Engineer: A lone arginine borders a largely hydrophobic site on our target, the chemotaxis protein CheW from a Clostridiaceae bacterium.

The target sequence is MSRYFKDDAGELAKKEEEIINTSYLLFTVSDKILALPIINVNVIIQRPELVTIPDMPPYISGLTNYLSRIYPVMDTRKRFNMSKVEYGERTPVILITSDENLNMGIIVDDIVDIKTVDDNKILDVPEEKTGFFNRFVKGFFHIENDNLAYIIDCDALFVTEKEYIMEINELEPESVNGGKSDVEEVKQ

The starting binder is MMSFIELFQMLADEVRESGLDPNEVLKALNEKIEEYKEKGIDIDLKELIRMLYEIIAEFKEELRRQ

Here is the predicted structure of the unmutated complex.
Amino acid sequence: MSRYFKDDAGELAKKEEEIINTSYLLFTVSDKILALPIINVNVIIQRPELVTIPDMPPYISGLTNYLSRIYPVMDTRKRFNMSKVEYGERTPVILITSDENLNMGIIVDDIVDIKTVDDNKILDVPEEKTGFFNRFVKGFFHIENDNLAYIIDCDALFVTEKEYIMEINELEPESVNGGKSDVEEVKQ
Amino acid sequence: MMSFIELFQMLADEVRESGLDPNEVLKALNEKIEEYKEKGIDIDLKELIRMLYEIIAEFKEELRRQ
């Protein structure tokens, strides 16, 4: 009966969705073990060649191409105001997608594991916790040997300082041939 | 209002949708940046985005002629 197959397939799909929604990629940045929801992780690559871009936030290392898409690449140590290191060619880069469908690569120190964690094991960060790094944390959970994994708010990584935000009318190029001058600067 | 990440996303989408070679776009960008550095010209975000639009427009025109 197609209804019975649909119901069984529906339960398997729901179970798989629950596992994916409770699974995290674990990685290190400096002395911390961090976690990203696996649904925000596209792929892990070795650190690519980058085109360095002037006048970017210091934590933006440059641009790269991966599989026909240009990505900005972020240095997580710099993003979190942590100690800087020299990265190598084998340093991992995680390609991520925000919940708002923005894409970026993040440089991390090392890849650790993938873990599925029950929601009831995820702890909230106390409101009194301060410090710049804690701005990026939305929870944590216990792992082996009394270590903690800090769940990173993927969207918080994409938050941009005010001087790097532009009005749309400033973006249109002034093309000579075949171009359109449909952009006007905002005037008082 | 758009962050630099949103702006780069728009440009990345345009490169992909137009069938342009992202490596050639990035190479042209790097060459333009090096040219400005040699001339001692500062590049702010607005000029960077303008460079990218111009590079993309040039490659699209070349592709159209082929």

Analyst: Every structure and change in binding here is computed, and none is measured.

Engineer: The first step is p.Pro22Asn + p.Ile33Asn, in binder helix 2. Pro22 rests against target Asn65, Ser68 and Ile70, and Ile33 against target Pro54. What happens?

Analyst: The pair is predicted to be severely damaging. Both asparagines form hydrogen bonds, but binder Ala12 loses target Ile70. The new bonds probably cannot repay the cost of burying polar groups.

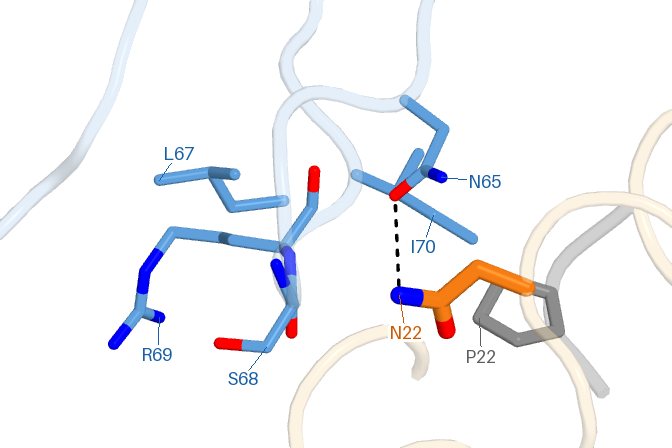
Mutation p.Pro22Asn near target Asn65, Ser68 and Ile70, with the old side chain gray, the new one orange and target residues blue. Only one of the repeated predictions is pictured each time, with dashes for its possible hydrogen bonds; only those that persist from model to model count as bonds in the text.

Engineer: What about p.Leu7Pro + p.Ile43Val? Leu7, in helix 1, touches target Met166 and Leu171, and loop residue Ile43 touches target Pro54.

Analyst: They are predicted to diminish binding sharply. Val43 keeps its contact, but Pro7 holds none, the binder shifts, and its N-terminus loses a backbone hydrogen bond to target Met166. Proline likely distorts the helix.

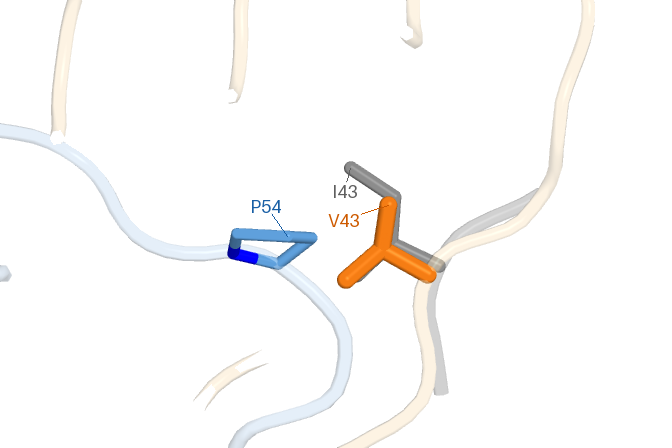
Mutation p.Ile43Val beside target Pro54.

Engineer: And p.Met1Phe + p.Leu29Met? Met1 lies along target residues 165 to 167, while Leu29 grazes target Ile53 and Leu63.

Analyst: The predicted effect is neutral. Met29 packs more firmly and Phe1 gives up target Met166, perhaps an even trade.

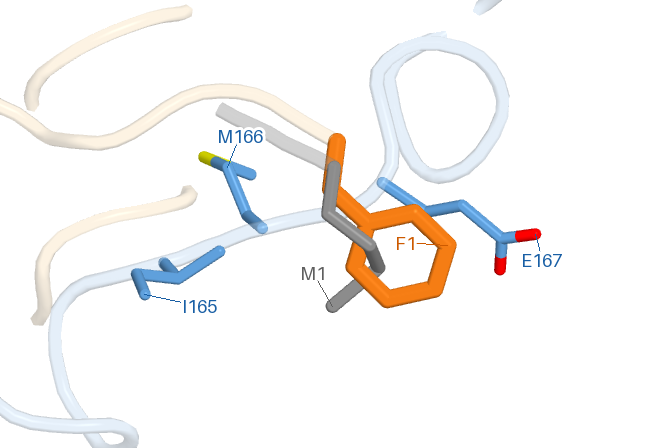
Mutation p.Met1Phe with target Ile165, Met166 and Glu167.

Engineer: Take p.Leu45Phe + p.Glu47Arg, in helix 3. Leu45 contacts target Met56 and Met166 and makes a backbone hydrogen bond to Asp55. Glu47 has no stable partner.

Analyst: This is predicted to boost binding, and it becomes the current lead. Phe45 meets target Met56, Tyr164 and Ile165, and binder Lys46 gains a salt bridge to target Glu170. The ring plausibly fills that hydrophobic space better, though Arg47, without touching, might help by charge near an acidic target.

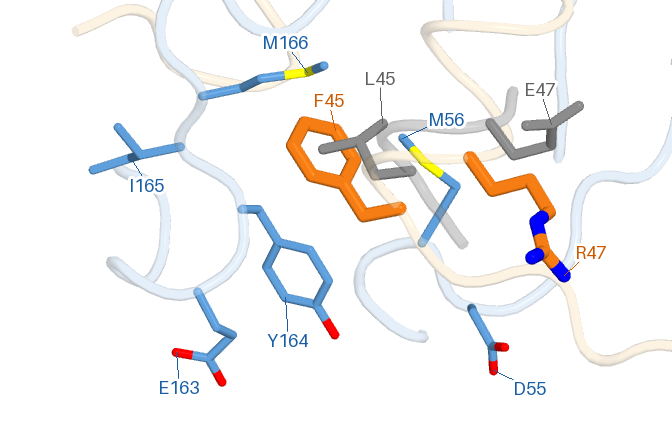
Mutations p.Leu45Phe + p.Glu47Arg, with target Asp55, Met56, Tyr164 and Ile165.

Engineer: How does p.Ala12Leu + p.Lys46Arg + p.Tyr53Arg fare? Ala12 sits on target Ile70, Lys46 holds target Met166 and Glu170, and Tyr53 meets target Leu171 and Glu172.

Analyst: It is predicted to be highly deleterious, with no reliable binding arrangement to inspect. Leucine may crowd Ile70, but any of the three could be responsible.

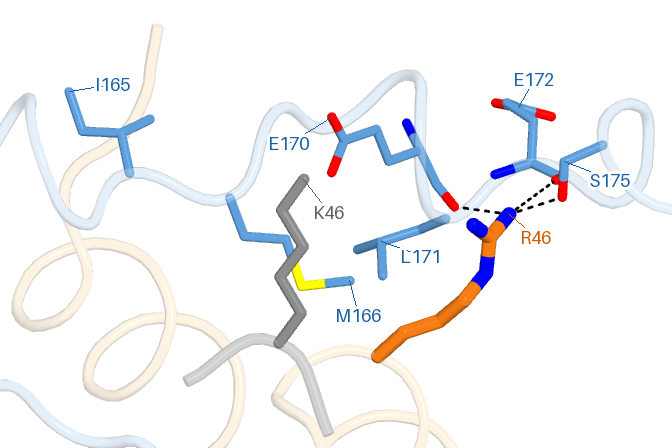
Mutation p.Lys46Arg near target Met166 and Glu170.

Engineer: Consider p.Gln9Thr + p.Glu54Lys + p.Glu61Tyr. Gln9 hydrogen-bonds to target Asn101 and Asn103, Glu54 brushes target Pro173, and Glu61 is free.

Analyst: The set is predicted to be tolerated, without gain. Thr9 loses those bonds but still touches target Leu102, and the others make little or no contact. The bonds may be worth little more than bonds to water.

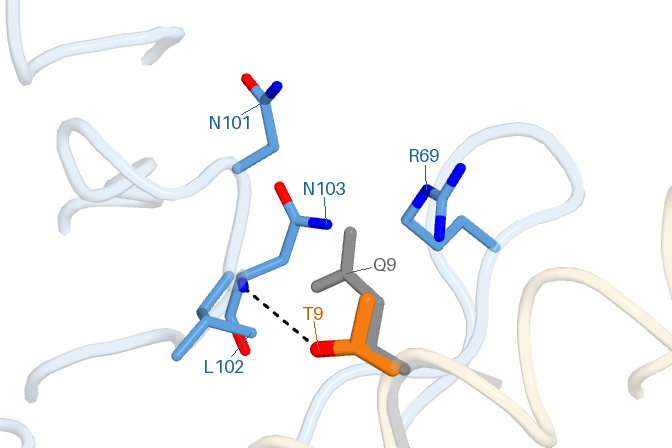
Mutation p.Gln9Thr with target Asn101, Leu102 and Asn103.

Engineer: What of p.Phe4Met + p.Ile5Tyr + p.Asn30Ser? In helix 1, Phe4 nestles among target Met56, Pro57, Ile60, Thr160 and Tyr164, and Ile5 touches target Leu102 and Phe158. Asn30 contacts target Val51.

Analyst: Together they are predicted to be advantageous, so all three join the current lead. Tyr5 reaches target Ile60, Met104 and Phe158. Met4 keeps Pro57, Ile60 and a backbone bond to Tyr164, while Ser30 only skims Val51. Flexible methionine may make room for the neighboring ring, though no mutation is isolated.

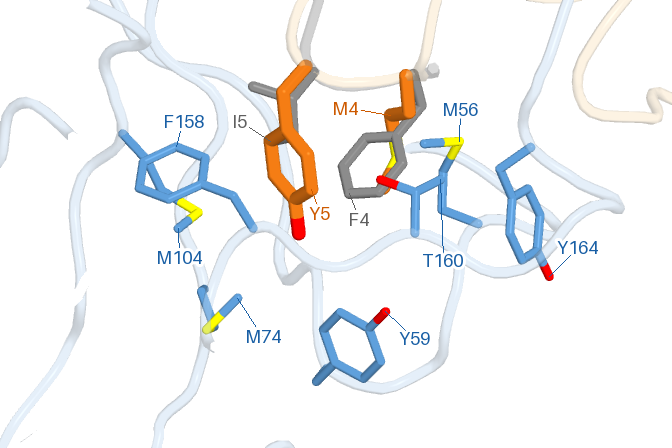
Mutations p.Phe4Met + p.Ile5Tyr, with target Met56, Met104, Phe158 and Tyr164.

Engineer: Next is p.Ser3Thr + p.Ala12Ser + p.Arg16Phe. Ser3 touches target Thr160, Ala12 touches target Ile70, and Arg16 sits near the like charge of target Arg69.

Analyst: Predicted binding is essentially unchanged. Thr3 keeps its contact, Ser12 bonds to the Ile70 backbone, and Phe16 lies against target Ser68 and Arg69. Binder Gln9 loses its bond to target Asn101, possibly offsetting the gains.

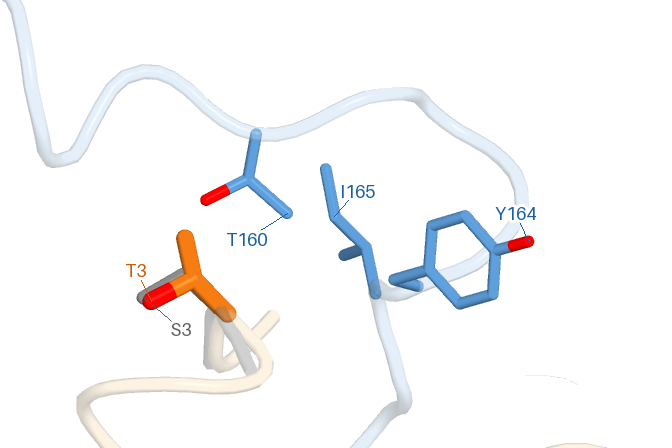
Mutation p.Ser3Thr near target Thr160.

Engineer: And p.Pro22Glu + p.Phe45Trp + p.Leu52Val? Pro22 contacts target Asn65, Ser68 and Ile70, Phe45 contacts target Met56, Tyr164 and Ile165, and Leu52 grazes target Leu63.

Analyst: These are predicted to diminish binding. Glu22 keeps the same neighbors, but Trp45 retains only Met56, Val52 loses touch, and binder residues 48 to 50 shed contacts. Tryptophan may be too bulky for helix 3 to settle.

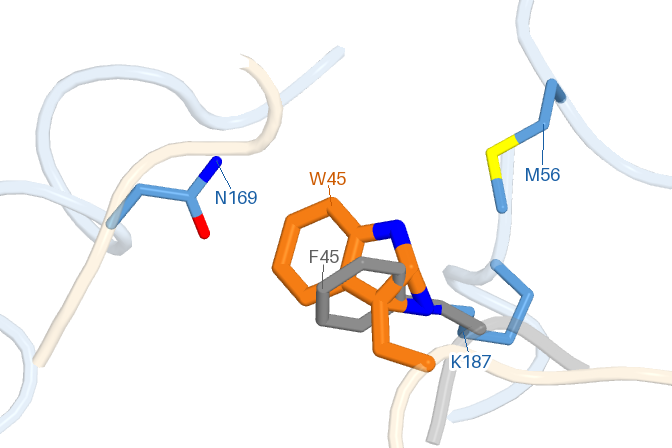
Mutation p.Phe45Trp near target Met56, with the old binder laid onto the new pose.

Engineer: How about p.Met1Asp + p.Asp44Thr + p.Tyr53Met? Met1 lines target residues 165 to 167, loop residue Asp44 is free, and Tyr53 leans on target Leu171.

Analyst: They are predicted to be neutral. Met53 keeps Leu171, and Thr44 brushes target Asp55. Asp1 approaches the like charge of target Glu167, which a flexible terminus can probably accommodate.

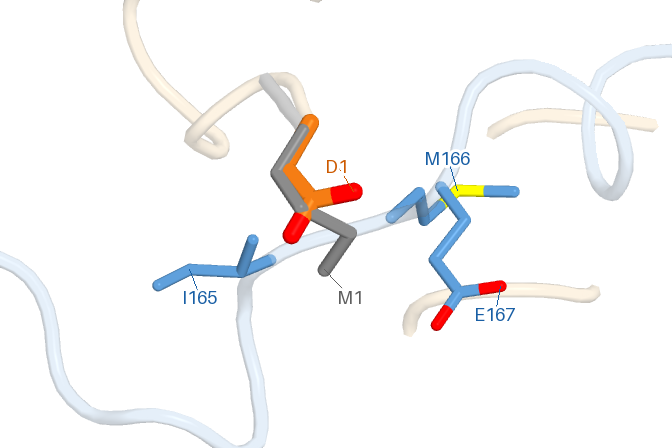
Mutation p.Met1Asp with target Ile165, Met166 and Glu167.

Engineer: Then comes p.Leu26Tyr + p.Tyr53His. Leu26, in helix 2, fits against target Leu63, Thr64, Asn65 and Ile70, and Tyr53 against target Leu171.

Analyst: The pair is predicted to be very damaging, and no convincing complex emerges. Tyrosine may overfill the space at 26, but both polar replacements at binder position 53 accompany such failures, so the cause is uncertain.

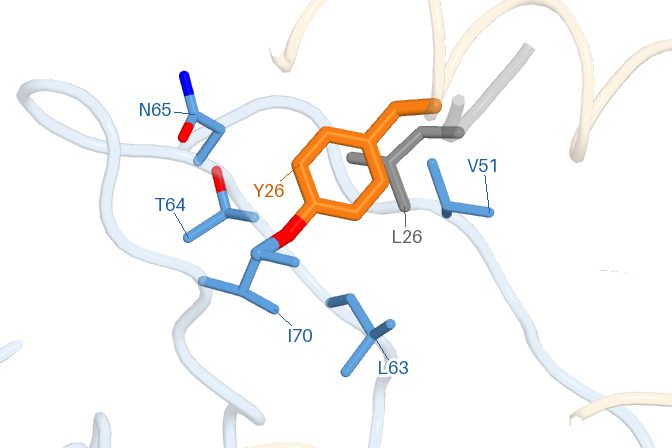
Mutation p.Leu26Tyr among target Leu63, Thr64, Asn65 and Ile70.

Engineer: What about p.Ala12Ser + p.Ile43Val, whose old residues touch target Ile70 and Pro54 respectively?

Analyst: This is predicted to be tolerated, with no advantage. Both contacts survive, and Ser12 again bonds to the Ile70 backbone. That points to proline as the trouble in the earlier pairing with Val43.

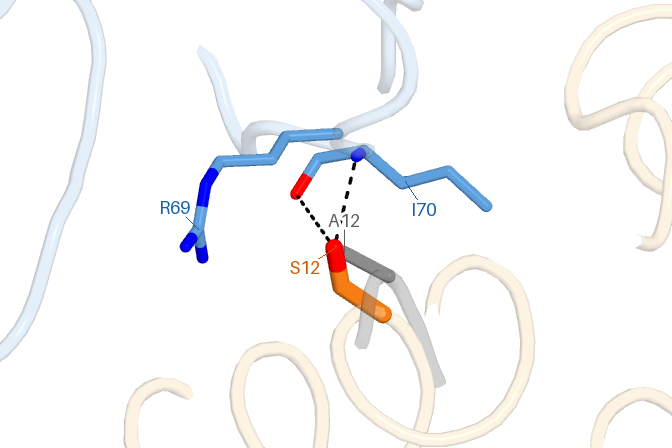
Mutation p.Ala12Ser beside target Arg69 and Ile70.

Engineer: And p.Arg16Phe + p.Lys37Gln + p.Ile43Val? Arg16 faces target Arg69, Lys37 has no steady partner, and Ile43 touches target Pro54.

Analyst: Again the prediction is neutral. Phe16 covers target Ser68 and Arg69, Val43 keeps Pro54, and Gln37 grazes it, while some contacts lapse elsewhere. The repulsion between the arginines apparently costs little.

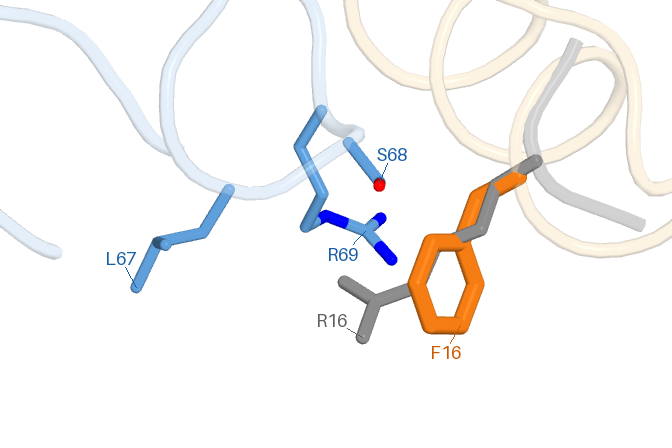
Mutation p.Arg16Phe near target Ser68 and Arg69.

Engineer: Consider p.Glu6Leu + p.Ile33Tyr + p.Arg50Trp. Glu6 touches target Leu102, and Ile33 touches target Ile53 and Pro54. Arg50 lies on target Met166 and forms a salt bridge and hydrogen bond with Glu170.

Analyst: The combination is predicted to be strongly deleterious. Leu6 hardly reaches Leu102, Tyr33 keeps only Pro54, Trp50 holds nothing, and the binder's N-terminus loosens. The lost salt bridge and a poor fit at 33 are both plausible causes.

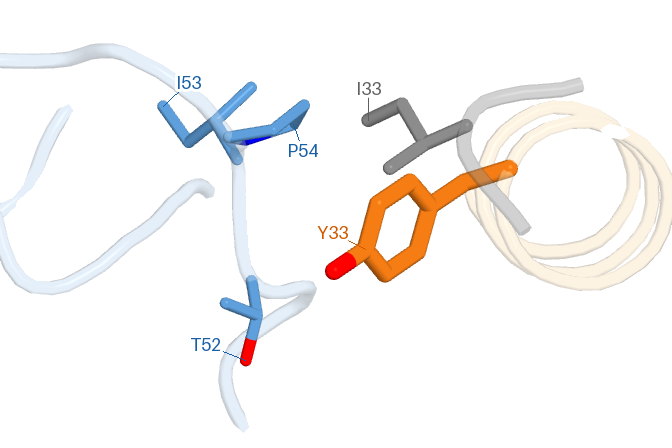
Mutation p.Ile33Tyr with target Ile53 and Pro54.

Engineer: What of p.Phe45Val + p.Leu48Phe? Phe45 meets target Met56, Tyr164 and Ile165, and Leu48 meets target Ile53 and Met56.

Analyst: They are predicted to diminish binding greatly. Val45 loses Ile165, and Phe48 trades Met56 for target Leu63. Valine probably underfills a space that the relocated ring cannot cover.

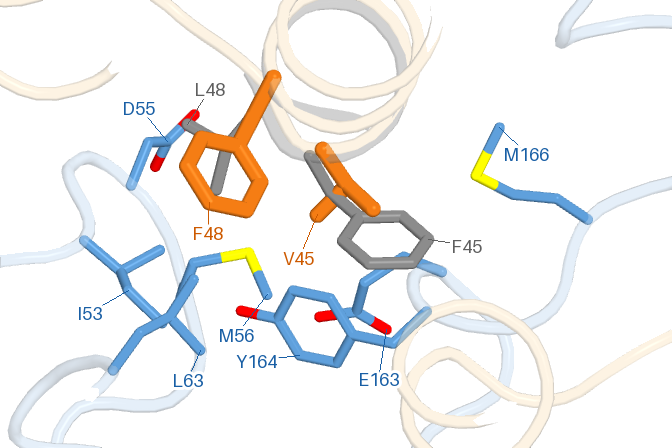
Mutations p.Phe45Val + p.Leu48Phe, with target Ile53, Met56, Leu63 and Tyr164.

Engineer: Which design comes out best overall?

Analyst: The one carrying p.Phe4Met + p.Ile5Tyr + p.Asn30Ser + p.Leu45Phe + p.Glu47Arg. It is predicted to bind better than the start, with a confidently modelled interface.

Its sequence is MMSMYELFQMLADEVRESGLDPNEVLKALSEKIEEYKEKGIDIDFKRLIRMLYEIIAEFKEELRRQ

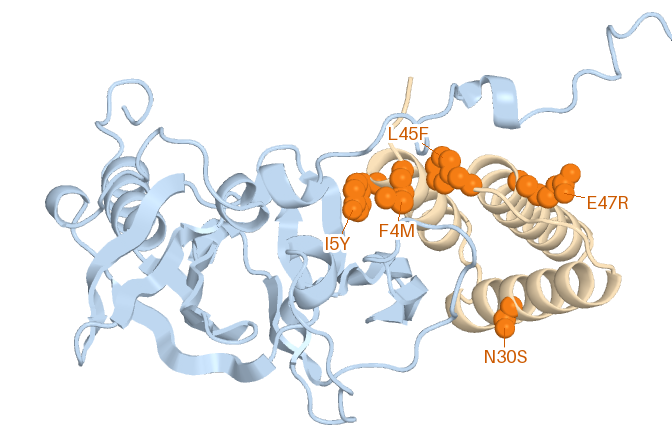
The whole final complex, with the target pale blue, the binder pale orange and side chains that differ from the start as orange spheres.

Engineer: So what does this target want?

Analyst: The predictions favor closely fitted hydrophobic side chains, although grouped mutations blur individual credit. On the binder, that means methionine at 4 beside tyrosine at 5, facing target Ile60 and Phe158, and phenylalanine at 45 against target Met56 and Tyr164. They favor keeping Pro22, aliphatic residues at 7, 26, 33 and 48, a small residue at 12, tyrosine or methionine at 53, and Lys46 and Arg50 opposite target Glu170. Binder positions 1, 9, 16 and 43 look forgiving. The predictions argue against proline within helix 1, tryptophan or valine at 45, added bulk at 12, 26, 33 or 48, and exchanging hydrophobic packing for polar contacts.